A nanobody against a DUF3791 domain-containing protein from Adlercreutzia

A helical leucine lay at the heart of the site on this target, a DUF3791 domain-containing protein from an unclassified Adlercreutzia, and every CDR loop of the starting nanobody touched it.

Target sequence: MDRQREITYMQVRMARCAMRTWDATLSQVSQRFAKYDVTAYIEQNYDLLHLEGDEAVFEDVAAYVNRREAEEHAQAR

Starting nanobody: QVQLVESGGGLVQAGGSLRLSCAASGSTSSISAMGWYRQAPGKQRDFLAVIRPSGRAGYADSVKGRFTISRDNAKNTAYLQMNSLKVEDTAVYYCAALARLSQPEPYWGQGTQVTVSS

Predicted complex (target, then binder):
Amino acid sequence: MDRQREITYMQVRMARCAMRTWDATLSQVSQRFAKYDVTAYIEQNYDLLHLEGDEAVFEDVAAYVNRREAEEHAQAR
Amino acid sequence: QVQLVESGGGLVQAGGSLRLSCAASGSTSSISAMGWYRQAPGKQRDFLAVIRPSGRAGYADSVKGRFTISRDNAKNTAYLQMNSLKVEDTAVYYCAALARLSQPEPYWGQGTQVTVSS
């Protein structure tokens, strides 16, 4: 229970970071996170992420999203 | 793709020490965090330690003070120094890596057996 709550808190904090960094609404961030499986990424990598502050964690999250997005665009061409 | 290969496991008496290594190859520039887990028979895989490229490290409470994680970024290798080993540390030890690639799950090694005898 406490682990799942910690994971959920990290997911929420990353959404807030994304809203600020991408100048986006929560709805837009939620849709982008869903498209690229970001909540699963955070959950499956929580142990490897959880020691860093929000900015460092968001660097990993954003890099993952950008990589997924670039691969999607290359496949669509 | 990233491949992880653990080494350094074996049989050791209680109170002894072992140093495990995890060498990464392939798309190693995509790796950020590296970590160690273990799994004893019939148990879930347990997190032990994580280290970032900066050298910042963290530990599970069960191993603090006995285990030390380190990494050599030039060799793309993580290490786990295990001291004061106990019979209950007997497990298969797995290396994991966080990579910024197209899948959400981390990369895993195949594991190395550590057996601690009394």
């Amino acid at each position: 229970m406490d682990r799942q709550r910690e994971i959920t808190y990290m997911q929420v904090r990353m959404a807030r970071c994304a809203m600020r960094t991408w100048d986006a609404t929560l709805s837009q961030v939620s849709q982008r996170f869903a498209k690229y499986d970001v909540t699963a990424y955070i959950e499956q990598n929580y142990d490897l992420l959880h020691l860093e502050g929000d900015e460092a964690v968001f660097e990993d999250v954003a890099a993952y999203v950008n990589r997924r997005e670039a691969e999607e665009h290359a496949q669509a061409r | 793709q990233v491949q992880l290969v653990e080494s350094g496991g074996g049989l050791v008496q209680a109170g002894g020490s072992l140093r495990l290594s995890c060498a990464a190859s392939g798309s190693t520039s995509s790796i950020s965090a590296m970590g160690w887990y273990r799994q004893a028979p019939g148990k879930q895989r347990d997190f032990l330690a994580v280290i970032r490229p900066s050298g910042r490290a963290g530990y599970a409470d069960s191993v603090k003070g006995r285990f030390t994680i380190s990494r050599d970024n030039a060799k793309n290798t993580a290490y786990l120094q295990m001291n004061s080993l106990k019979v209950e540390d007997t497990a298969v030890y797995y290396c994991a890596a966080l990579a910024r690639l197209s899948q959400p799950e981390p990369y895993w090694g195949q594991g190395t057996q550590v057996t601690v005898s009394s």

That leucine, target Leu48, formed a hydrophobic patch with Leu49 and Leu51, bordered by the acids Asp47, Glu52 and Asp60. The binder covered the patch with Ala33, Val50 and Leu98, while its framework residues Tyr37 and Phe47 met target Asp47. Numbering is sequential along each chain, and all substitutions were in the binder. Every structure and outcome described here was predicted by a model, and none was measured.

1. The first mutant combined Arg52Lys in CDR2 with Leu98Phe and Pro106Asp in CDR3. Arg52 had formed salt bridges with target Glu52 and Asp60, Leu98 had covered the leucine patch, and Pro106 had rested on target Gln44. The combination was expected to reduce affinity sharply. No reliable binding pose emerged, so no single substitution could be blamed.

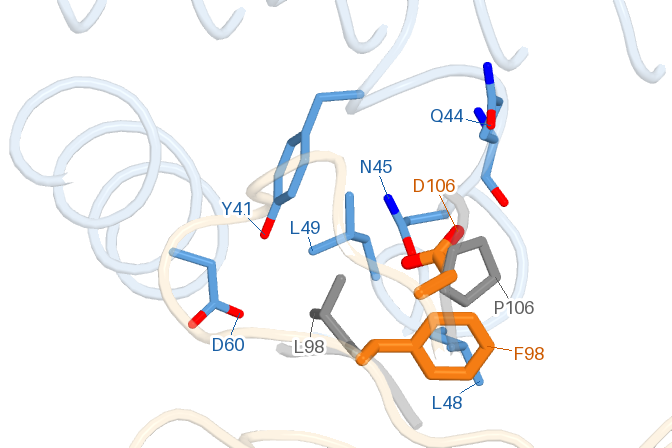
Leu98Phe and Pro106Asp are laid onto the earlier pose near target Gln44 and Leu48, with old side chains gray, new ones orange and target residues blue. Only one of the repeated predictions is pictured each time, with dashes for its possible hydrogen bonds; the text follows the consensus of the predictions, so the two can differ.

2. Arg52Asp reversed the charge that had paired with target Glu52 and Asp60. This was expected to reduce affinity, and the starting design stayed. Asp52 still touched target Glu52, but the salt bridges were gone. A carboxylate so near the target's acids was probably repelled.

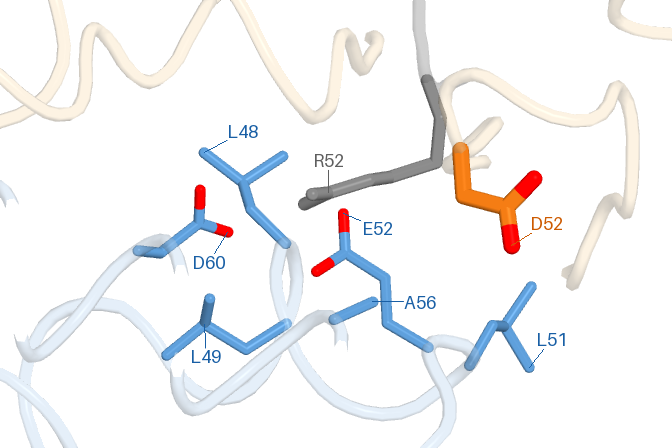
Arg52Asp is shown with target Glu52 and Asp60.

3. Leu101Ser, Gln103Ser and Glu105Tyr altered CDR3 together. Leu101 and Gln103 had only grazed the target around Tyr64, while Glu105 had made a backbone hydrogen bond to target Gln44. The mutant was expected to enhance affinity and became the best design so far. Tyr105 lay against target Gln44, and binder Ser102 and Pro106 gained contact with target Arg67 and Leu48, respectively. The loop may have settled more closely, although this mutant alone could not apportion the credit.

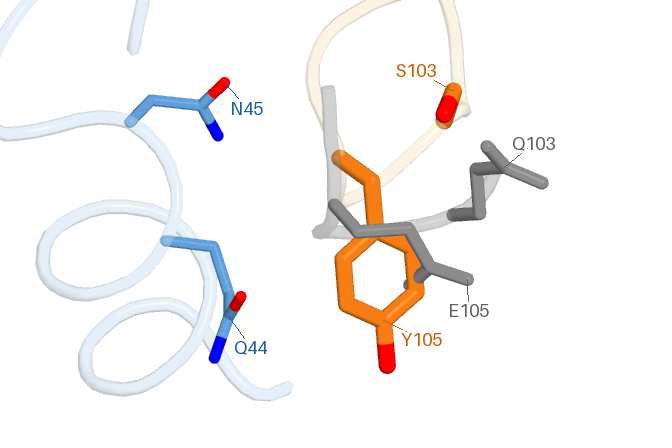
Glu105Tyr and Gln103Ser are shown with target Gln44 and Asn45.

4. Arg52Lys, Leu98Gln and Ser101Val came next. Arg52 had paired with the target's acids, Leu98 had contacted target Asn45, Leu48 and Leu49, and Ser101 had made little contact. Together they were expected to reduce affinity and were dropped. Lys52 formed no salt bridges, Val101 remained peripheral, and Gln98 hydrogen-bonded to target Tyr41 and Asp60 but left Leu49. An amide on the hydrophobic patch was one possible cause.

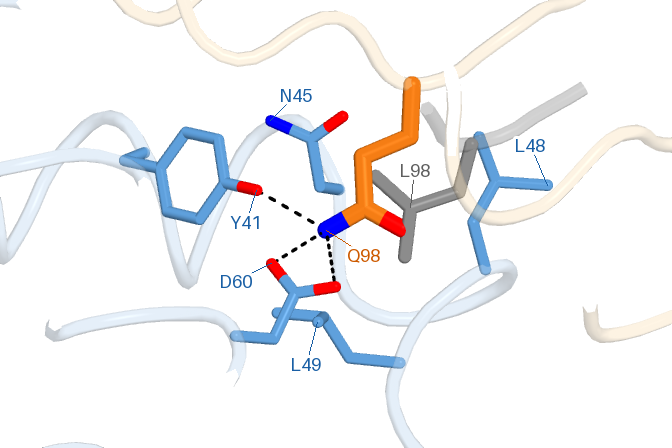
Leu98Gln is shown among target Tyr41, Leu48, Leu49 and Asp60.

5. Arg100Lys exchanged one CDR3 cation for another. The arginine had formed salt bridges with target Glu59 and Asp60, touched Ala63 and made a backbone hydrogen bond to Arg67. Lysine was expected to enhance affinity and was carried forward. It kept these interactions, except that the bridge to target Glu59 became simple packing. The contacts did not explain the gain.

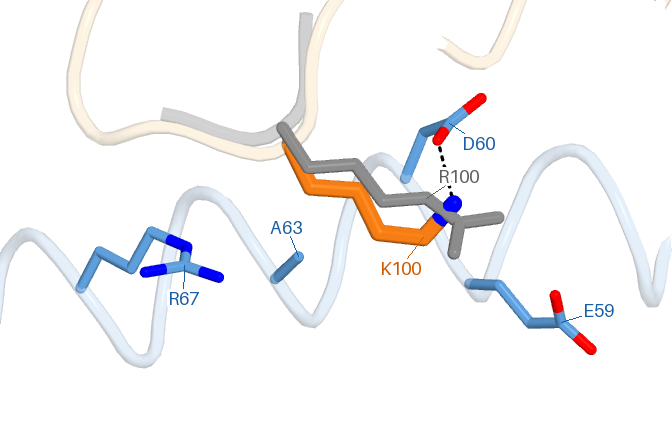
Arg100Lys is shown with target Glu59, Asp60, Ala63 and Arg67.

6. Arg52Asp was tried in the new background, where the arginine bridged target Glu52 and Asp60 and hydrogen-bonded to the Leu48 backbone. Once more the substitution was expected to reduce affinity. Asp52 merely brushed target Leu51, and binder Lys100 lost its bond to target Arg67. Repulsion from the nearby acids remained a plausible reason.

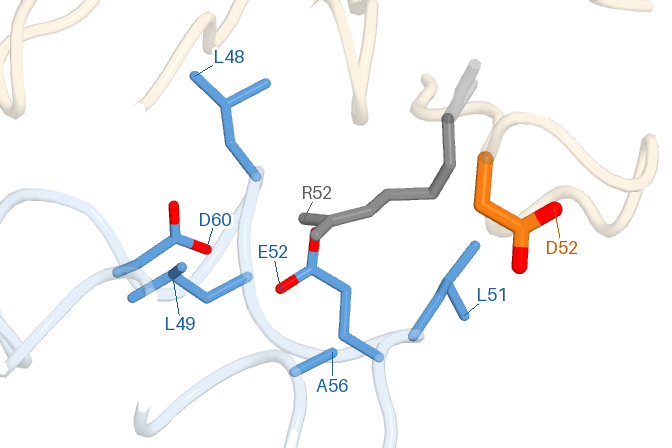
Arg52Asp is shown with target Leu48, Leu51, Glu52 and Asp60.

7. Tyr105Glu restored the original residue in place of the ring lying on target Gln44. The reversion was expected to reduce affinity. Glu105 recovered its backbone hydrogen bond but gave up the packing, and binder Lys100 lost its salt bridge to target Asp60. This isolated a benefit of tyrosine, probably the broad face it offered to the target's glutamine.

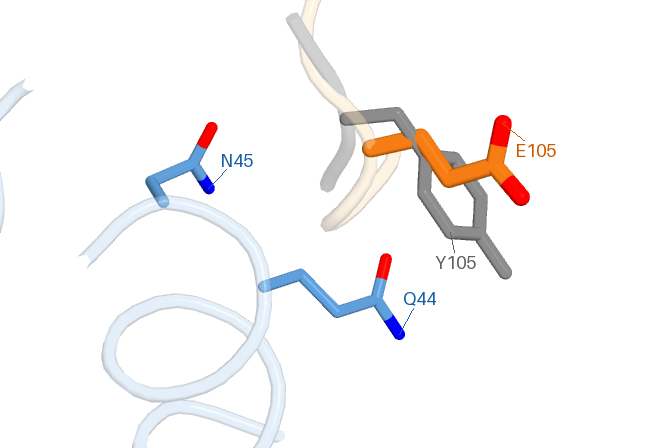
Tyr105Glu is shown beside target Gln44 and Asn45.

8. Ser102Asp replaced a CDR3 serine that had nestled against target Arg67 and Arg68 and hydrogen-bonded to Glu71. The expected effect was to reduce affinity. Asp102 brought its negative charge close to target Glu71, while binder Ser32 and Lys100 lost their hydrogen bond and salt bridge to target Asp60. A small, neutral hydrogen-bond donor apparently suited this spot better.

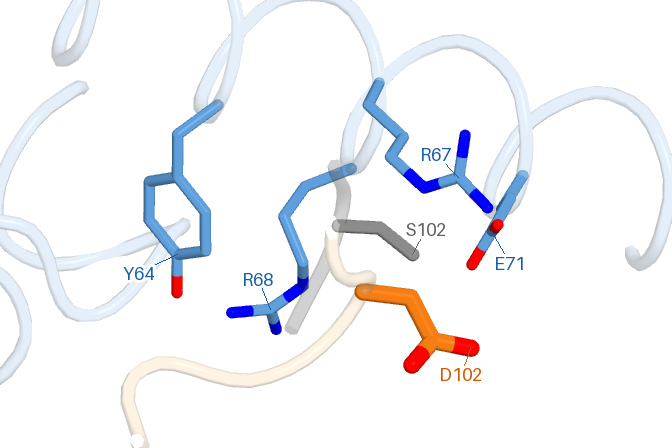
Ser102Asp is shown with target Arg67, Arg68 and Glu71.

9. Ser102Ile, Pro104Trp and Tyr105Gln were combined. Ser102 had bonded to target Glu71, Pro104 had met target Asn45 and Tyr64, and Tyr105 had covered target Gln44. This mutant was expected to reduce affinity greatly. Trp104 added contact with target Ala40, Tyr41 and Gln44, but Ile102 and Gln105 scarcely reached the surface. Those losses may have outweighed the added packing, or the tryptophan itself may have displaced the loop.

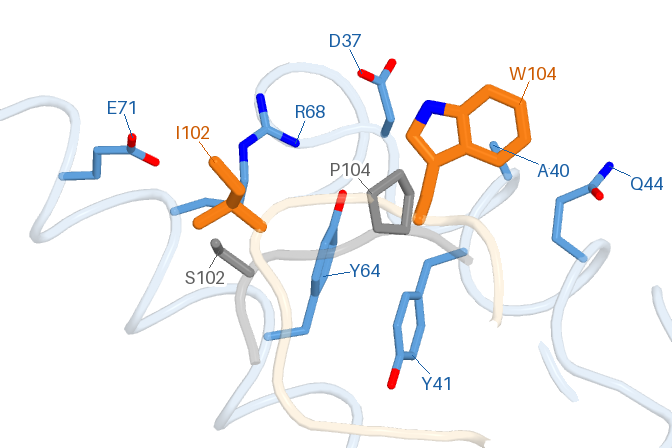
Pro104Trp and Ser102Ile are shown with target Tyr41, Gln44, Tyr64 and Glu71.

10. Leu98Tyr put an aromatic ring where leucine had touched target Asn45, Leu48 and Leu49. It was expected to reduce affinity. Tyr98 no longer reached target Leu49, and binder Phe47 parted from target His50. The patch seemed to fit a compact aliphatic side chain better than a longer, more polar one.

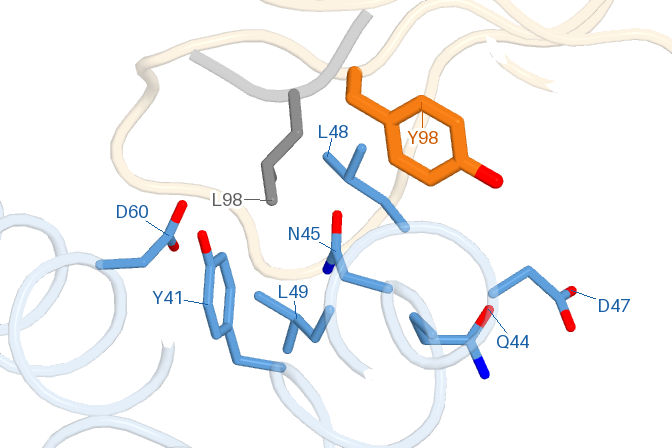
Leu98Tyr is shown with target Asn45, Leu48 and Leu49.

11. Ser103Gly removed a CDR3 side chain that had only skimmed target Tyr41 and Tyr64. The change was expected to reduce affinity markedly. Gly103 was just as peripheral, but its neighbour Ser102 lost its hold on target Arg67, Arg68 and Glu71. Glycine's backbone freedom probably unsettled the loop, suggesting that a residue can matter by positioning another.

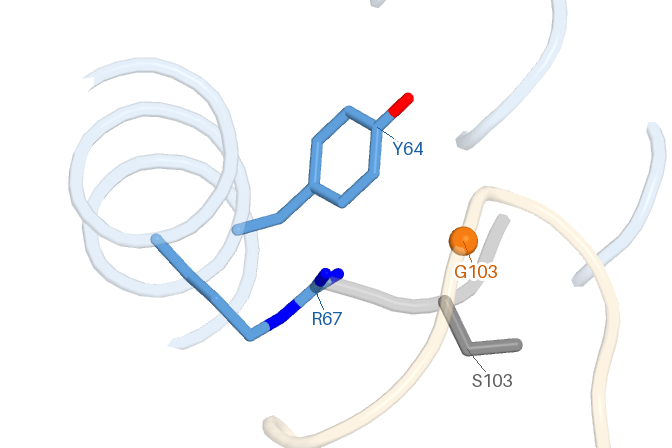
Ser103Gly is shown near target Tyr64 and Arg67.

12. Ser102Lys placed a long cation where serine had met target Arg67, Arg68 and Glu71. Lysine here was expected to reduce affinity severely. It touched target Glu71 and made a backbone hydrogen bond to Arg68, but binder Lys100 lost its bonds to target Asp60 and Arg67. Since both charges fared poorly, serine's small size and hydroxyl were the likely advantages.

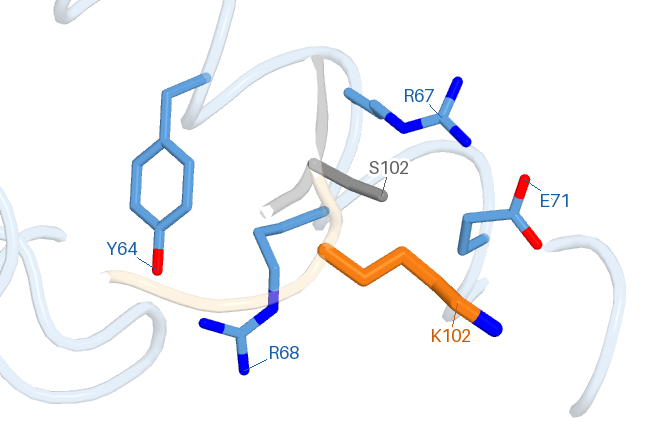
Ser102Lys is shown with target Arg67, Arg68 and Glu71.

13. Gly35Asp added an acidic side chain at the end of CDR1, where glycine had lightly touched target Leu48. This was expected to reduce affinity steeply. The complex could not be modelled with confidence, perhaps because a carboxylate had neither room nor water beside the leucine.

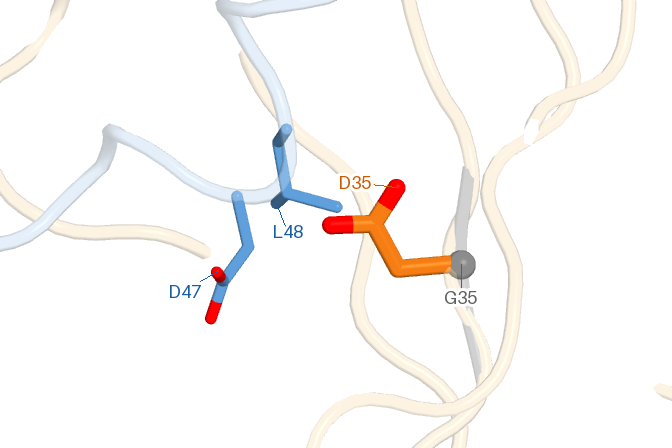
Gly35Asp is laid onto the earlier pose beside target Asp47 and Leu48.

14. Lys100Asn shortened and neutralized the side chain that had paired with target Asp60 and run along Glu59 and Ala63. The mutant was expected to reduce affinity. Asn100 touched only target Arg67, and binder Ser32 lost its bond to target Asp60. Both reach and positive charge appeared to matter here.

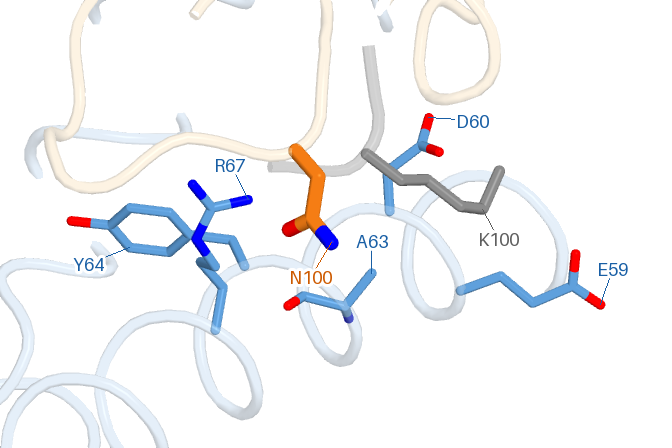
Lys100Asn is shown with target Glu59, Asp60, Ala63 and Arg67.

15. Gly58Thr introduced a branched side chain in CDR2, where glycine had just reached target Leu51. Threonine was expected to reduce affinity substantially. It pressed on that leucine, but binder Phe47 left target His50, and binder Arg56 lost its hydrogen bond to the target's Leu51 backbone. The added bulk may have wedged the surfaces apart.

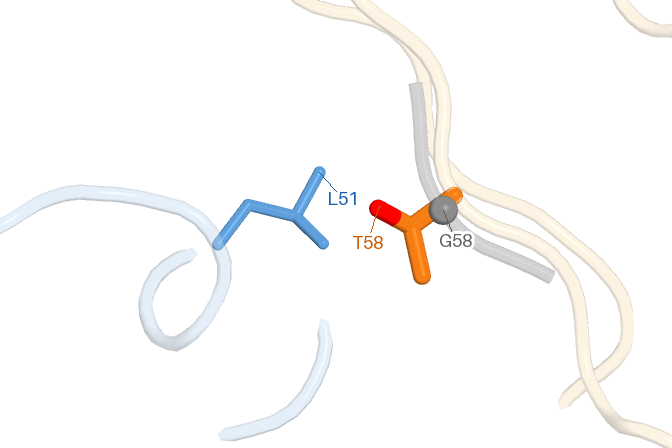
Gly58Thr is shown beside target Leu51.

16. Arg56Asp reversed the charge of the CDR2 residue that had bonded to the backbone of target Leu51. It was expected to enhance affinity and gave a new best design so far. Asp56 hardly touched the target, while binder Arg52 settled onto target Leu51, giving up its salt bridges and its bond to the target's Leu48 backbone. These contacts offered no clear explanation.

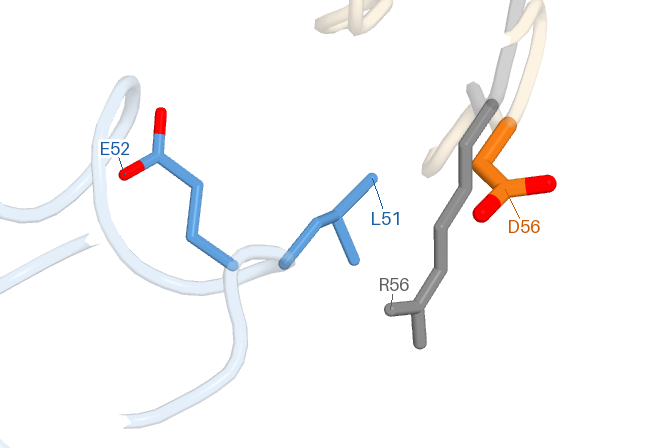
Arg56Asp is shown with target Leu51 and Glu52.

17. Pro106Asp replaced the CDR3 ring that now rested on target Asn45 and Leu48. It was expected to reduce affinity greatly and was not kept. As in the first mutant, which shared this substitution, no dependable pose was found. Charge beside the leucine, or the loss of proline's rigidity, was probably responsible.

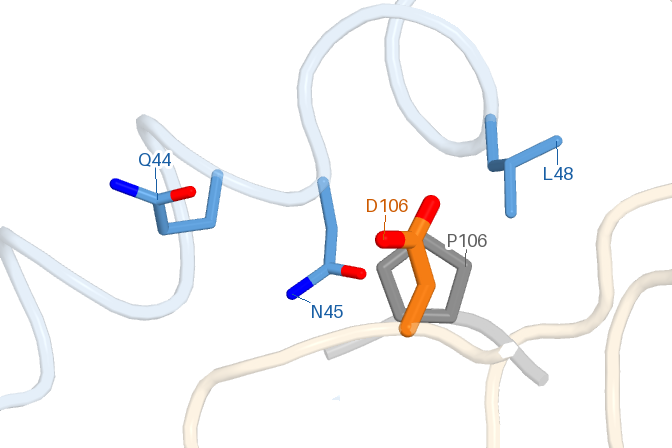
Pro106Asp is laid onto the earlier pose near target Gln44, Asn45 and Leu48.

The best design overall was mutant 16, carrying Arg56Asp, Arg100Lys, Leu101Ser, Gln103Ser and Glu105Tyr. Together these were expected to enhance affinity greatly over the start, and the interface was modelled with confidence.

Final nanobody: QVQLVESGGGLVQAGGSLRLSCAASGSTSSISAMGWYRQAPGKQRDFLAVIRPSGDAGYADSVKGRFTISRDNAKNTAYLQMNSLKVEDTAVYYCAALAKSSSPYPYWGQGTQVTVSS

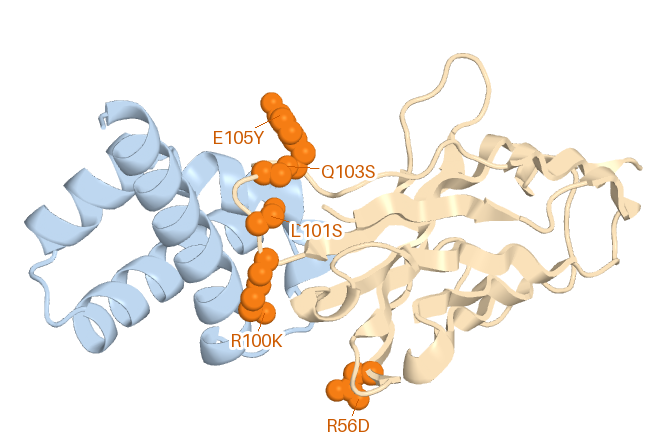
The final complex is shown with the target pale blue, the binder pale orange and the side chains that differ from the start as orange spheres.

The predictions favored a binder that enclosed target Leu48 and its neighbouring leucines with compact nonpolar residues: Ala33, Val50, Leu98 and Pro106. Binder Tyr37 and Phe47 covered target Asp47, although neither was varied. Around this core, the preferred binder had Lys100 and Ser32 engaging target Asp60, Ser102 bonding to target Glu71, Pro104 against target Tyr64, and Tyr105 on target Gln44. Binder position 52 did better with arginine than aspartate, even though its salt bridges proved dispensable, whereas position 56 showed the opposite preference.

The predictions disfavored acids at binder positions 35, 52, 102, 105 and 106, added bulk at 58, 98 and 102, a short neutral residue at 100, and glycine at 103. A new local contact seldom helped when it came at the expense of the surrounding interface.